# A nanobody against a DUF2621 family protein: mutations at the interface

The surface covered by this nanobody is mostly helical: a greasy strip flanked by acidic and basic side chains, with a short loop at one edge. The target is a DUF2621 family protein from an Omnitrophica bacterium. Nothing here was measured at the bench; the structures and the outcomes are all computed predictions.

Target sequence: MTDPDRIPMKWEEETERKFNIVLEQIPALIRGVAETLVSKKAVRIVREDNRQLVEEKDMVAAFFSETPAGFRKDMIRSLEELGVDYKAYGFNAD

Starting nanobody: QVQLVESGGGLVQPGGSLRLSCAASGIILESRRMGWYRQAPGKQRELVARSIGRTDFKYADSVKGRFTISRDNDKSTVYLQMNSLKPEDTAVYYCNIRNLWPAYVGGGDSWGQGTQVTVSS

Folding the sequences together gives this model.
Amino acid sequence: MTDPDRIPMKWEEETERKFNIVLEQIPALIRGVAETLVSKKAVRIVREDNRQLVEEKDMVAAFFSETPAGFRKDMIRSLEELGVDYKAYGFNAD
Amino acid sequence: QVQLVESGGGLVQPGGSLRLSCAASGIILESRRMGWYRQAPGKQRELVARSIGRTDFKYADSVKGRFTISRDNDKSTVYLQMNSLKPEDTAVYYCNIRNLWPAYVGGGDSWGQGTQVTVSS
């Protein structure tokens, strides 16, 4: 029986590049957990919408969903430094 | 704590080249956001070039194609290769390292003391 979490979901190339850069800014101690939570959430969003590609909007939604409140400002700072317009996807800085 | 020391500035003729170095201590460079800024007399400090990790770069329009930011993580050193220098590039150049995730460990920006670059005939 194939584990669905082991079947790779395709990511838009620029989105995946930005995802990895944000992960690299996350302190090493919590980076592995953050990668797992955010990537699984992004993939779940795409699959529940019957799509086959993780796009910038899905990555952003996953970061906003999975980032603890104490790190929200840091997450937003990373997106802003990379030129990611999270407000266009319905999220805000507050 | 983090200390940054710039070197490699000097006097150069237009069209010449310089390589600035920024030696960092008290930090592992890895994927950190690192940048070069410059300030000419009477002007505000402006971003020249920055990198975030190994693959994300931004350059001021006035230096695109002439300047290249790079890093050597083993030597804890950030570089700015400056080619085709113009009199307009005359400024004090500052190295900067920025922690984008300070909530976990604290900190923020670290700055060097600057190195003078003068482009003149």
């Amino acid at each position: 029986m194939t584990d669905p979490d082991r079947i790779p979901m395709k990511w838009e190339e620029e989105t995946e590049r930005k995802f990895n850069i944000v992960l690299e800014q996350i302190p090493a101690l919590i980076r592995g957990v953050a990668e797992t939570l955010v990537s699984k959430k992004a993939v779940r969003i795409v699959r529940e919408d019957n799509r086959q590609l993780v796009e910038e909007k899905d990555m952003v939604a996953a970061f906003f969903s999975e980032t603890p409140a104490g790190f929200r400002k840091d997450m937003i700072r990373s997106l802003e430094e990379l030129g990611v317009d999270y407000k266009a996807y319905g999220f805000n800085a507050d | 704590q983090v200390q940054l020391v710039e070197s490699g500035g000097g006097l150069v003729q237009p069209g010449g080249s310089l390589r600035l170095s920024c030696a960092a201590s008290g930090i592992i460079l890895e994927s950190r956001r690192m940048g070069w800024y410059r300030q000419a007399p009477g002007k505000q400090r402006e971003l020249v070039a920055r990198s975030i990790g190994r693959t994300d770069f931004k350059y001021a329009d006035s230096v695109k194609g002439r300047f290249t930011i790079s890093r050597d993580n083993d030597k804890s050193t950030v570089y700015l290769q400056m080619n085709s220098l113009k009199p307009e590039d005359t400024a004090v150049y500052y190295c900067n390292i920025r922690n984008l995730w300070p909530a976990y460990v604290g900190g923020g920006d670290s700055w060097g003391q600057g190195t003078q670059v003068t482009v003149s005939s």

Numbering runs sequentially along each chain, so the nanobody positions are not Kabat numbers. In the starting model, CDR1 and CDR2 lay over target residues Arg17, Ile21, Glu24, Gln25, Glu81 and Leu82. CDR3 covered Pro27, Phe71, Asp74 and Arg77, with binder Trp101 packed among Gln25, Ile26, Pro27, Phe71, Asp74 and Met75. Binder Arg33 and Arg98 both formed salt bridges with target Glu81. Each round below was compared with the parent, the best design up to that point.

Round 1. The mutations were glycine 53 to glutamine and aspartate 56 to phenylalanine, both in CDR2. Gly53 only grazed target Glu24, while Asp56 formed a salt bridge with Arg17 and packed on Ile21 and Leu82. The predicted affinity showed a large loss, and the starting design remained the parent. The model gave no trustworthy placement for the variant, so the contacts cannot say which mutation was responsible.

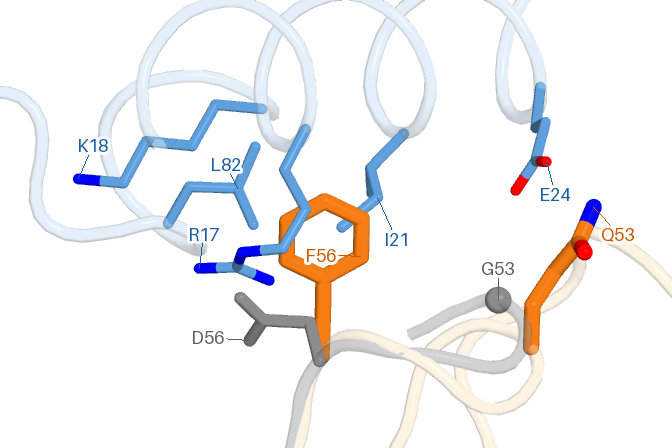
Close-up of glycine 53 to glutamine and aspartate 56 to phenylalanine, laid onto the earlier design's pose, with the old side chains gray, the new ones orange and target residues Arg17, Lys18, Ile21, Glu24 and Leu82 blue. Only one of the repeated predictions is pictured each time, with dashes for its possible hydrogen bonds; the text follows the consensus of the predictions, so the two can differ.

Round 2. Three mutations came together: arginine 33 to serine in CDR1, and leucine 100 to valine and proline 102 to histidine in CDR3. Arg33 was paired with target Glu81; Leu100 packed on Gln25, Arg77 and Glu81, and its backbone hydrogen-bonded to Arg77; Pro102 packed on Asp74 and Arg77. With these changes the interaction was predicted to be plainly reinforced, and the triple mutant became the parent. Ser33 kept a hydrogen bond to Glu81, and Val100 kept its backbone bond to Arg77. His102 hydrogen-bonded to Arg77 and, through its backbone, to Asp74. The polar histidine probably suits this charged patch better than proline, though its share of the gain was not isolated.

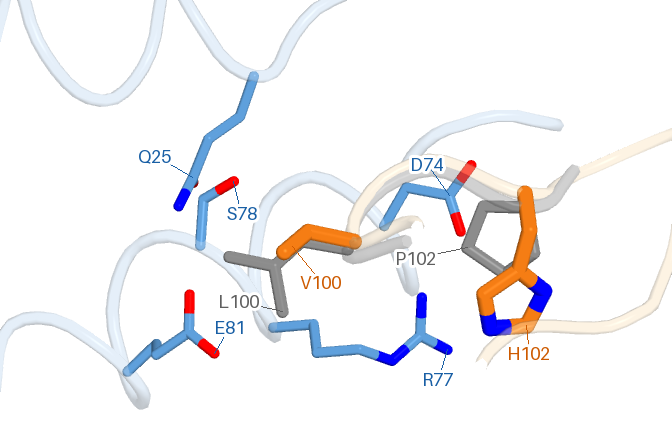
Close-up of leucine 100 to valine and proline 102 to histidine, with target residues Gln25, Asp74, Arg77, Ser78 and Glu81.

Round 3. Serine 33 was changed to isoleucine, arginine 50 to tyrosine and alanine 103 to glycine. In the parent, Ser33 hydrogen-bonded to target Glu81, Arg50 formed a salt bridge with the same glutamate, and Ala103 packed on Phe71 while its backbone bonded to Asp74. The predicted effect on binding, relative to the parent, was to reduce it plainly, so the parent stood. Ile33 packed on Gln25 and Glu81, Tyr50 made little contact with Glu81, and Gly103 kept only the backbone bond. Losing Arg50's positive charge opposite Glu81 is a likely contributor.

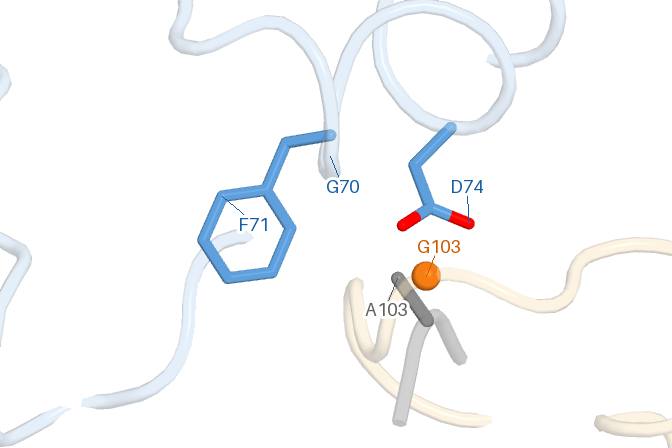
Close-up of alanine 103 to glycine, with target residues Gly70, Phe71 and Asp74.

Round 4. Position 50 changed again, arginine to histidine, together with alanine 103 to asparagine. The residues replaced were the same Arg50, paired with target Glu81, and Ala103, resting on Phe71 with its backbone bonded to Asp74. The way I see it, the pair is a large predicted loss for binding, and the parent was kept. No reliable arrangement of the complex emerged, so there are no new contacts to interpret. A weaker charge at position 50 may have played a part.

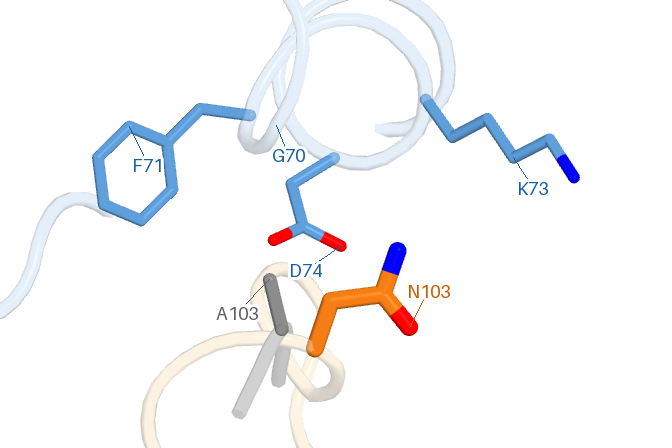
Close-up of alanine 103 to asparagine, with target residues Gly70, Phe71, Lys73 and Asp74.

Round 5. The mutations were serine 31 to glycine, aspartate 56 to phenylalanine and alanine 103 to serine. Ser31 lightly touched target Glu24, Gln25 and Arg31; Asp56 was paired with Arg17 and packed on Ile21 and Leu82; Ala103 packed on Phe71, with a backbone bond to Asp74. The predicted affinity showed a plain gain, and this variant became the parent. Phe56 gave up the salt bridge but still packed on Ile21 and Leu82, while Ser103 added a side-chain hydrogen bond to Asp74. An aromatic ring is a natural match for the nonpolar pair, but the three contributions cannot be separated.

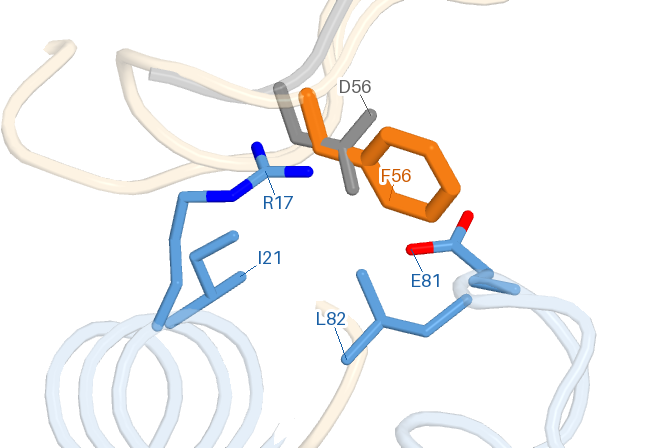
Close-up of aspartate 56 to phenylalanine, with target residues Arg17, Ile21, Glu81 and Leu82.

Round 6. Three CDR2 residues changed: isoleucine 52 to phenylalanine, arginine 54 to isoleucine and phenylalanine 56 to alanine. Ile52 packed on target Glu81 and Leu82, Arg54 formed a salt bridge with Glu24, and Phe56 covered Ile21 and Leu82. The interaction was predicted to be severely undermined, and the parent was unchanged. The model could not place the variant convincingly. Removing both a charge partner for Glu24 and the ring over the nonpolar patch would be expected to hurt.

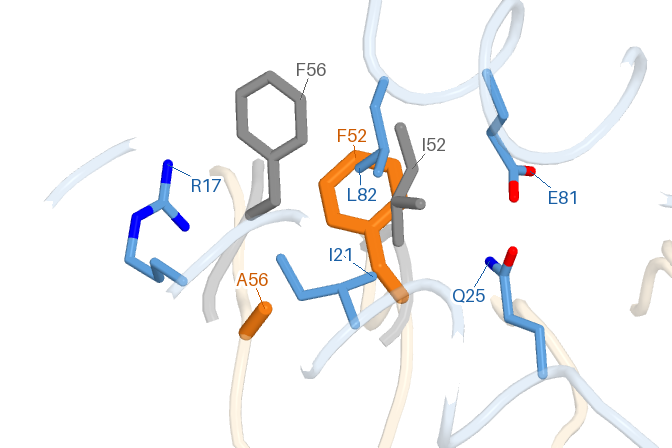
Close-up of isoleucine 52 to phenylalanine and phenylalanine 56 to alanine, with target residues Arg17, Ile21, Gln25, Glu81 and Leu82.

Round 7. Glycine 53 was changed to serine in CDR2 and asparagine 99 to threonine in CDR3. Gly53 brushed target Ile21, Glu24 and Gln25; Asn99 had no lasting contact with the target. The predicted effect on binding was to improve it by a large margin, and the double mutant became the parent. Ser53 now packed on Ile21, and Thr99 still touched nothing steadily. Yet Arg54 lost its salt bridge with Glu24, and other contacts disappeared too, so the contacts do not account for the size of the gain.

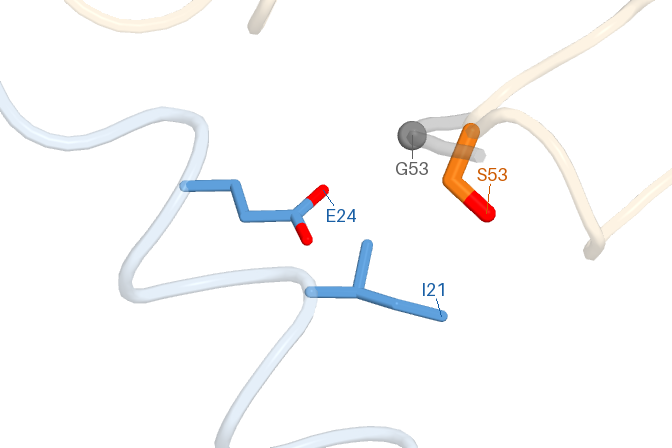
Close-up of glycine 53 to serine, with target residues Ile21 and Glu24.

Round 8. The mutations were methionine 34 to valine, phenylalanine 57 to threonine and valine 105 to tyrosine. None of the three original residues made a steady contact with the target. The way I see it, the set is a large predicted loss for binding, and the parent stayed. Tyr105 reached target Pro27, but Arg50 lost its salt bridge with Glu81 and Trp101 lost its hydrogen bond to the backbone of Asp74. A likely reading is that residues away from the contact surface help hold the loops in place.

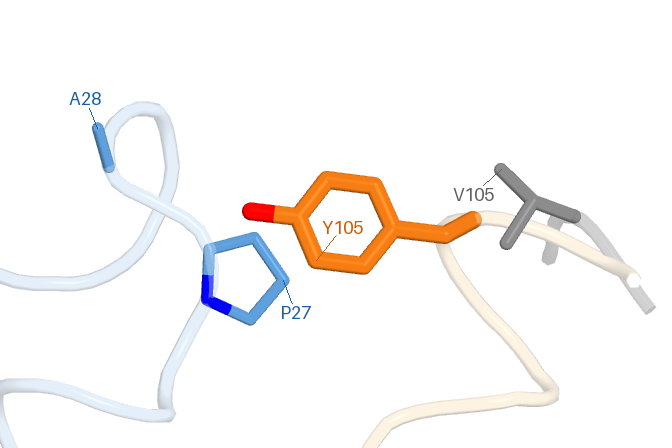
Close-up of valine 105 to tyrosine, with target residues Pro27 and Ala28.

Round 9. Serine 103 was changed to asparagine and tyrosine 104 to glycine. Ser103 bonded to target Asp74 through both backbone and side chain; Tyr104 packed on Phe71. The predicted affinity was at parity, and the parent was retained. Asn103 kept the backbone bond and packed on Gly70 and Phe71, while Gly104 touched nothing steadily. Asn103's new packing on Phe71 may have made up for the missing tyrosine ring.

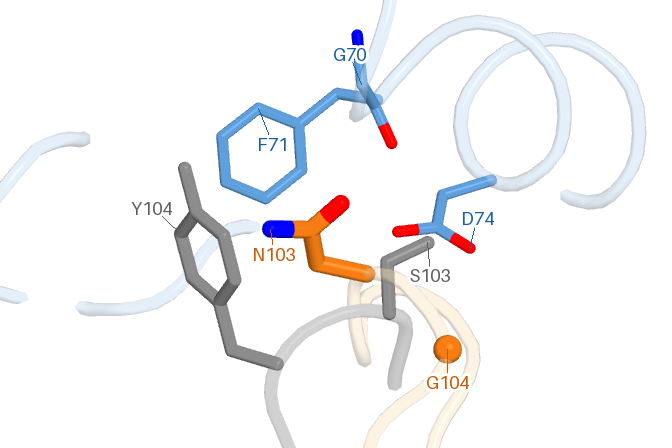
Close-up of serine 103 to asparagine and tyrosine 104 to glycine, with target residues Gly70, Phe71 and Asp74.

Round 10. The mutations were glycine 31 to phenylalanine, phenylalanine 56 to arginine and valine 100 to alanine. Gly31 skimmed target Glu24 and Gln25. Phe56 packed on Arg17, Ile21 and Leu82; Val100 packed on Gln25, Arg77 and Ser78, with a backbone bond to Arg77. The interaction was predicted to be badly undermined, and the parent did not change. The variant had no dependable pose. Arginine at 56 would put a positive charge near target Arg17, a plausible part of the problem.

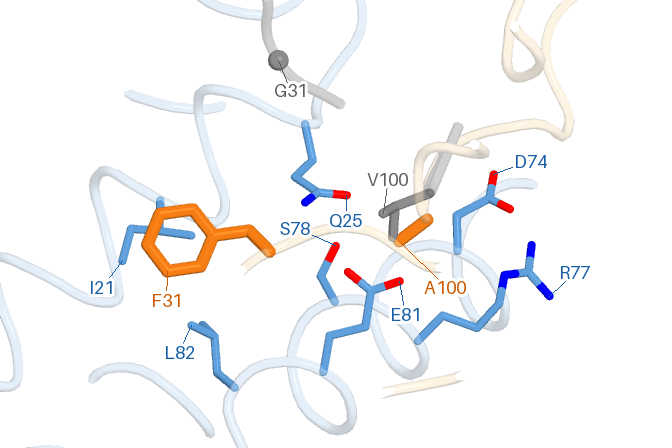
Close-up of glycine 31 to phenylalanine and valine 100 to alanine, with target residues Ile21, Gln25, Asp74, Arg77, Ser78, Glu81 and Leu82.

Round 11. Two CDR2 side chains were trimmed: isoleucine 52 to alanine and phenylalanine 56 to isoleucine. Ile52 packed on target Glu81, and Phe56 on Arg17, Ile21 and Leu82. The predicted effect was to reduce binding greatly, leaving the parent in place. Ala52 still touched Glu81 and gained a backbone bond to Gln25; Ile56 held Ile21 and Leu82 but let go of Arg17. Less buried side-chain surface is the likely cost.

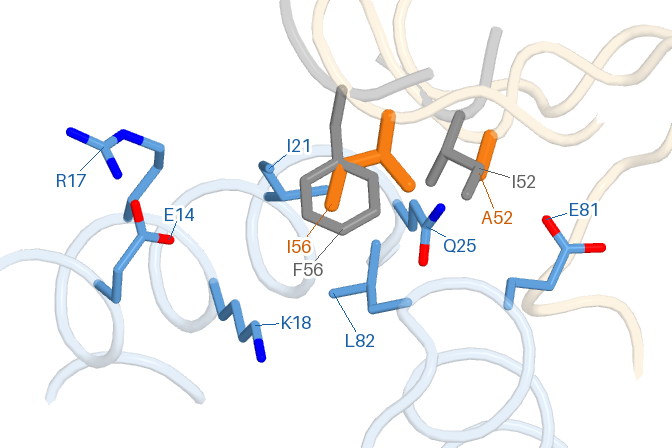
Close-up of isoleucine 52 to alanine and phenylalanine 56 to isoleucine, with target residues Glu14, Arg17, Lys18, Ile21, Gln25, Glu81 and Leu82.

Round 12. Glycine 31 was changed to histidine and valine 100 to tryptophan. Gly31 made only slight contact with target Glu24 and Gln25, whereas Val100 packed on Gln25, Arg77 and Ser78 and bonded to Arg77 through its backbone. The way I see it, the pair is a large predicted loss for binding, and the parent carried on. His31 packed on Glu24, and Trp100 reached Asp74, Arg77, Glu81 and Ser78. However, His102 lost both its hydrogen bonds, to Asp74 and Arg77, perhaps because the bulky tryptophan displaced its neighbors.

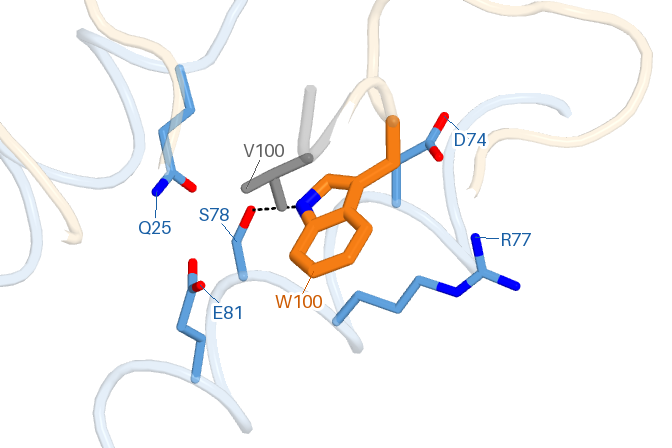
Close-up of valine 100 to tryptophan, with target residues Gln25, Asp74, Arg77, Ser78 and Glu81.

Round 13. The mutations were arginine 50 to lysine, phenylalanine 56 to tryptophan and histidine 102 to tyrosine. Arg50 was paired with target Glu81, Phe56 packed on Arg17, Ile21 and Leu82, and His102 bonded to Asp74 and Arg77. The predicted affinity showed a large loss, and the parent held. Lys50 kept the salt bridge but sat close to the like-charged Arg77, and Trp56 added contact with Lys18. Tyr102 barely met Phe71 and Asp74, so the lost histidine bonds are a reasonable suspect.

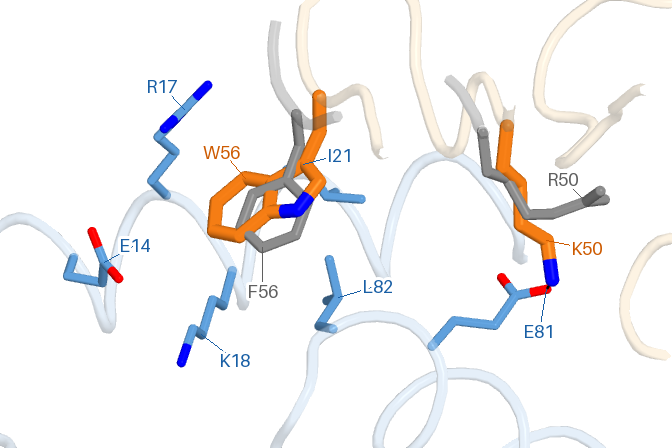
Close-up of arginine 50 to lysine and phenylalanine 56 to tryptophan, with target residues Glu14, Arg17, Lys18, Ile21, Glu81 and Leu82.

Round 14. Glycine 31 was changed to asparagine, serine 53 to isoleucine and arginine 98 to tyrosine. Gly31 lightly touched target Glu24 and Gln25, Ser53 packed on Ile21, and Arg98 formed a salt bridge with Glu81. The interaction was predicted to be heavily undermined, and the parent was kept. Asn31 packed on Gln25, and Ile53 spread over Ile21, Glu24 and Gln25. Tyr98 bonded to Asp74 and packed on Arg77, but could not replace the charge facing Glu81, which probably mattered.

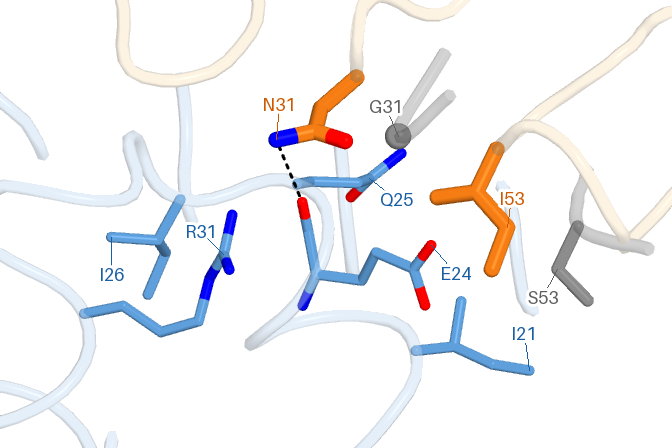
Close-up of glycine 31 to asparagine and serine 53 to isoleucine, with target residues Ile21, Glu24, Gln25, Ile26 and Arg31.

Round 15. Serine 103 was changed to tyrosine and tyrosine 104 to glutamate. Ser103 held target Asp74 with two hydrogen bonds, and Tyr104 packed on Phe71. The predicted effect was to reduce binding greatly, so the parent remained. Tyr103 packed on Gly70 and Phe71 but lost both bonds to Asp74, and Glu104 only approached Lys73. Exchanging polar and aromatic roles at these neighboring positions probably suited neither.

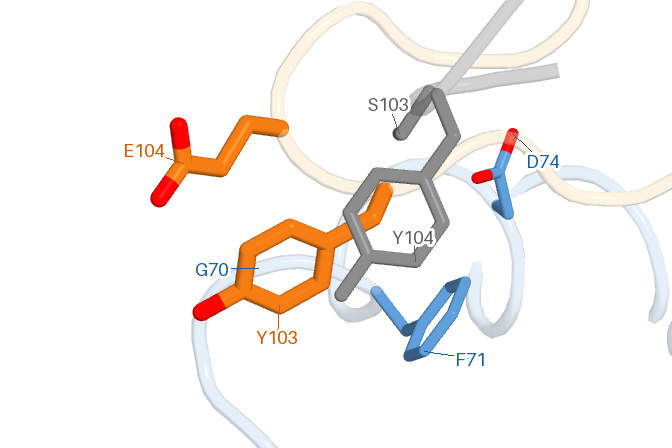
Close-up of serine 103 to tyrosine and tyrosine 104 to glutamate, with target residues Gly70, Phe71 and Asp74.

Round 16. Valine 100 was changed to isoleucine and serine 103 to asparagine. Val100 packed on target Gln25, Arg77 and Ser78, with a backbone bond to Arg77; Ser103 bonded twice to Asp74. The way I see it, the pair is a plain predicted loss for binding, and the parent was not replaced. Ile100 kept those contacts and added Glu81. Asn103 kept its backbone bond to Asp74, but its side chain turned to the backbone of Gly70. The lost side-chain bond to Asp74 may contribute, although asparagine at 103 was tolerated alongside Gly104.

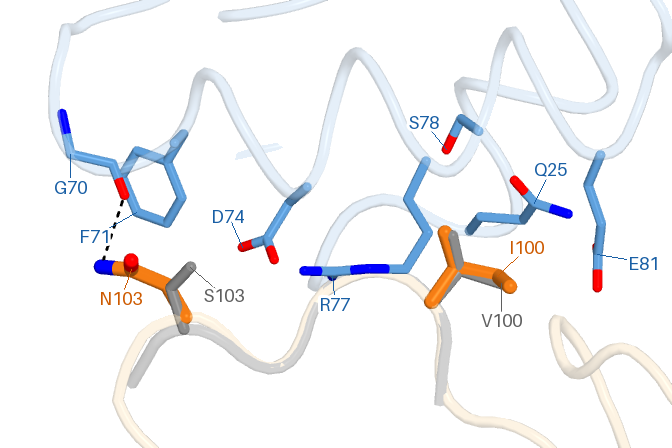
Close-up of valine 100 to isoleucine and serine 103 to asparagine, with target residues Gln25, Gly70, Phe71, Asp74, Arg77, Ser78 and Glu81.

The best design overall was therefore the variant from round 7, with a large predicted improvement over the start.

Final nanobody: QVQLVESGGGLVQPGGSLRLSCAASGIILEGRSMGWYRQAPGKQRELVARSISRTFFKYADSVKGRFTISRDNDKSTVYLQMNSLKPEDTAVYYCNIRTVWHSYVGGGDSWGQGTQVTVSS

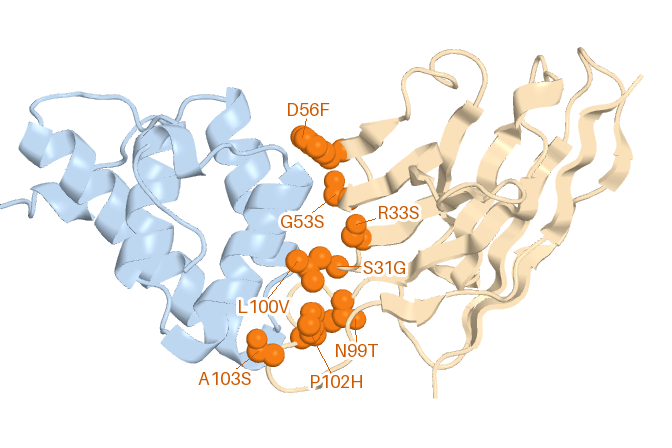
The whole final complex, with the target pale blue, the binder pale orange and the side chains that differ from the start shown as orange spheres.

What this target wants, as far as the predictions go, is a binder that matches its charges and covers its greasy patches without crowding. Target Glu81 favors positive charge from binder Arg50 and Arg98, with the small, polar Ser33 beside them; every set that replaced either arginine was predicted to do worse. Target Ile21 and Leu82 favor an aromatic Phe56. Alanine, arginine, isoleucine and tryptophan there all appeared in losing sets, and phenylalanine itself failed once, alongside Gln53. Position 53 favors small serine over glutamine or isoleucine, though always with other changes present.

In CDR3, Trp101 fills the pocket around Pro27, Phe71 and Met75; it was never varied, so its importance is inferred from its contacts alone. Val100 seems the right size, since alanine, isoleucine and tryptophan all came with losses. His102 suits Asp74 and Arg77, and Ser103 suits Asp74. Tyr104 looks replaceable by glycine when Asn103 is present, but glutamate there came with a large loss.

The predictions advise against giving up positive charge opposite Glu81, adding bulk at positions 31 or 100, or disturbing supporting residues such as Met34, Phe57 and Val105. Most mutations were tested in groups, so these are preferences to test one at a time, and more contacts did not reliably mean better predicted binding.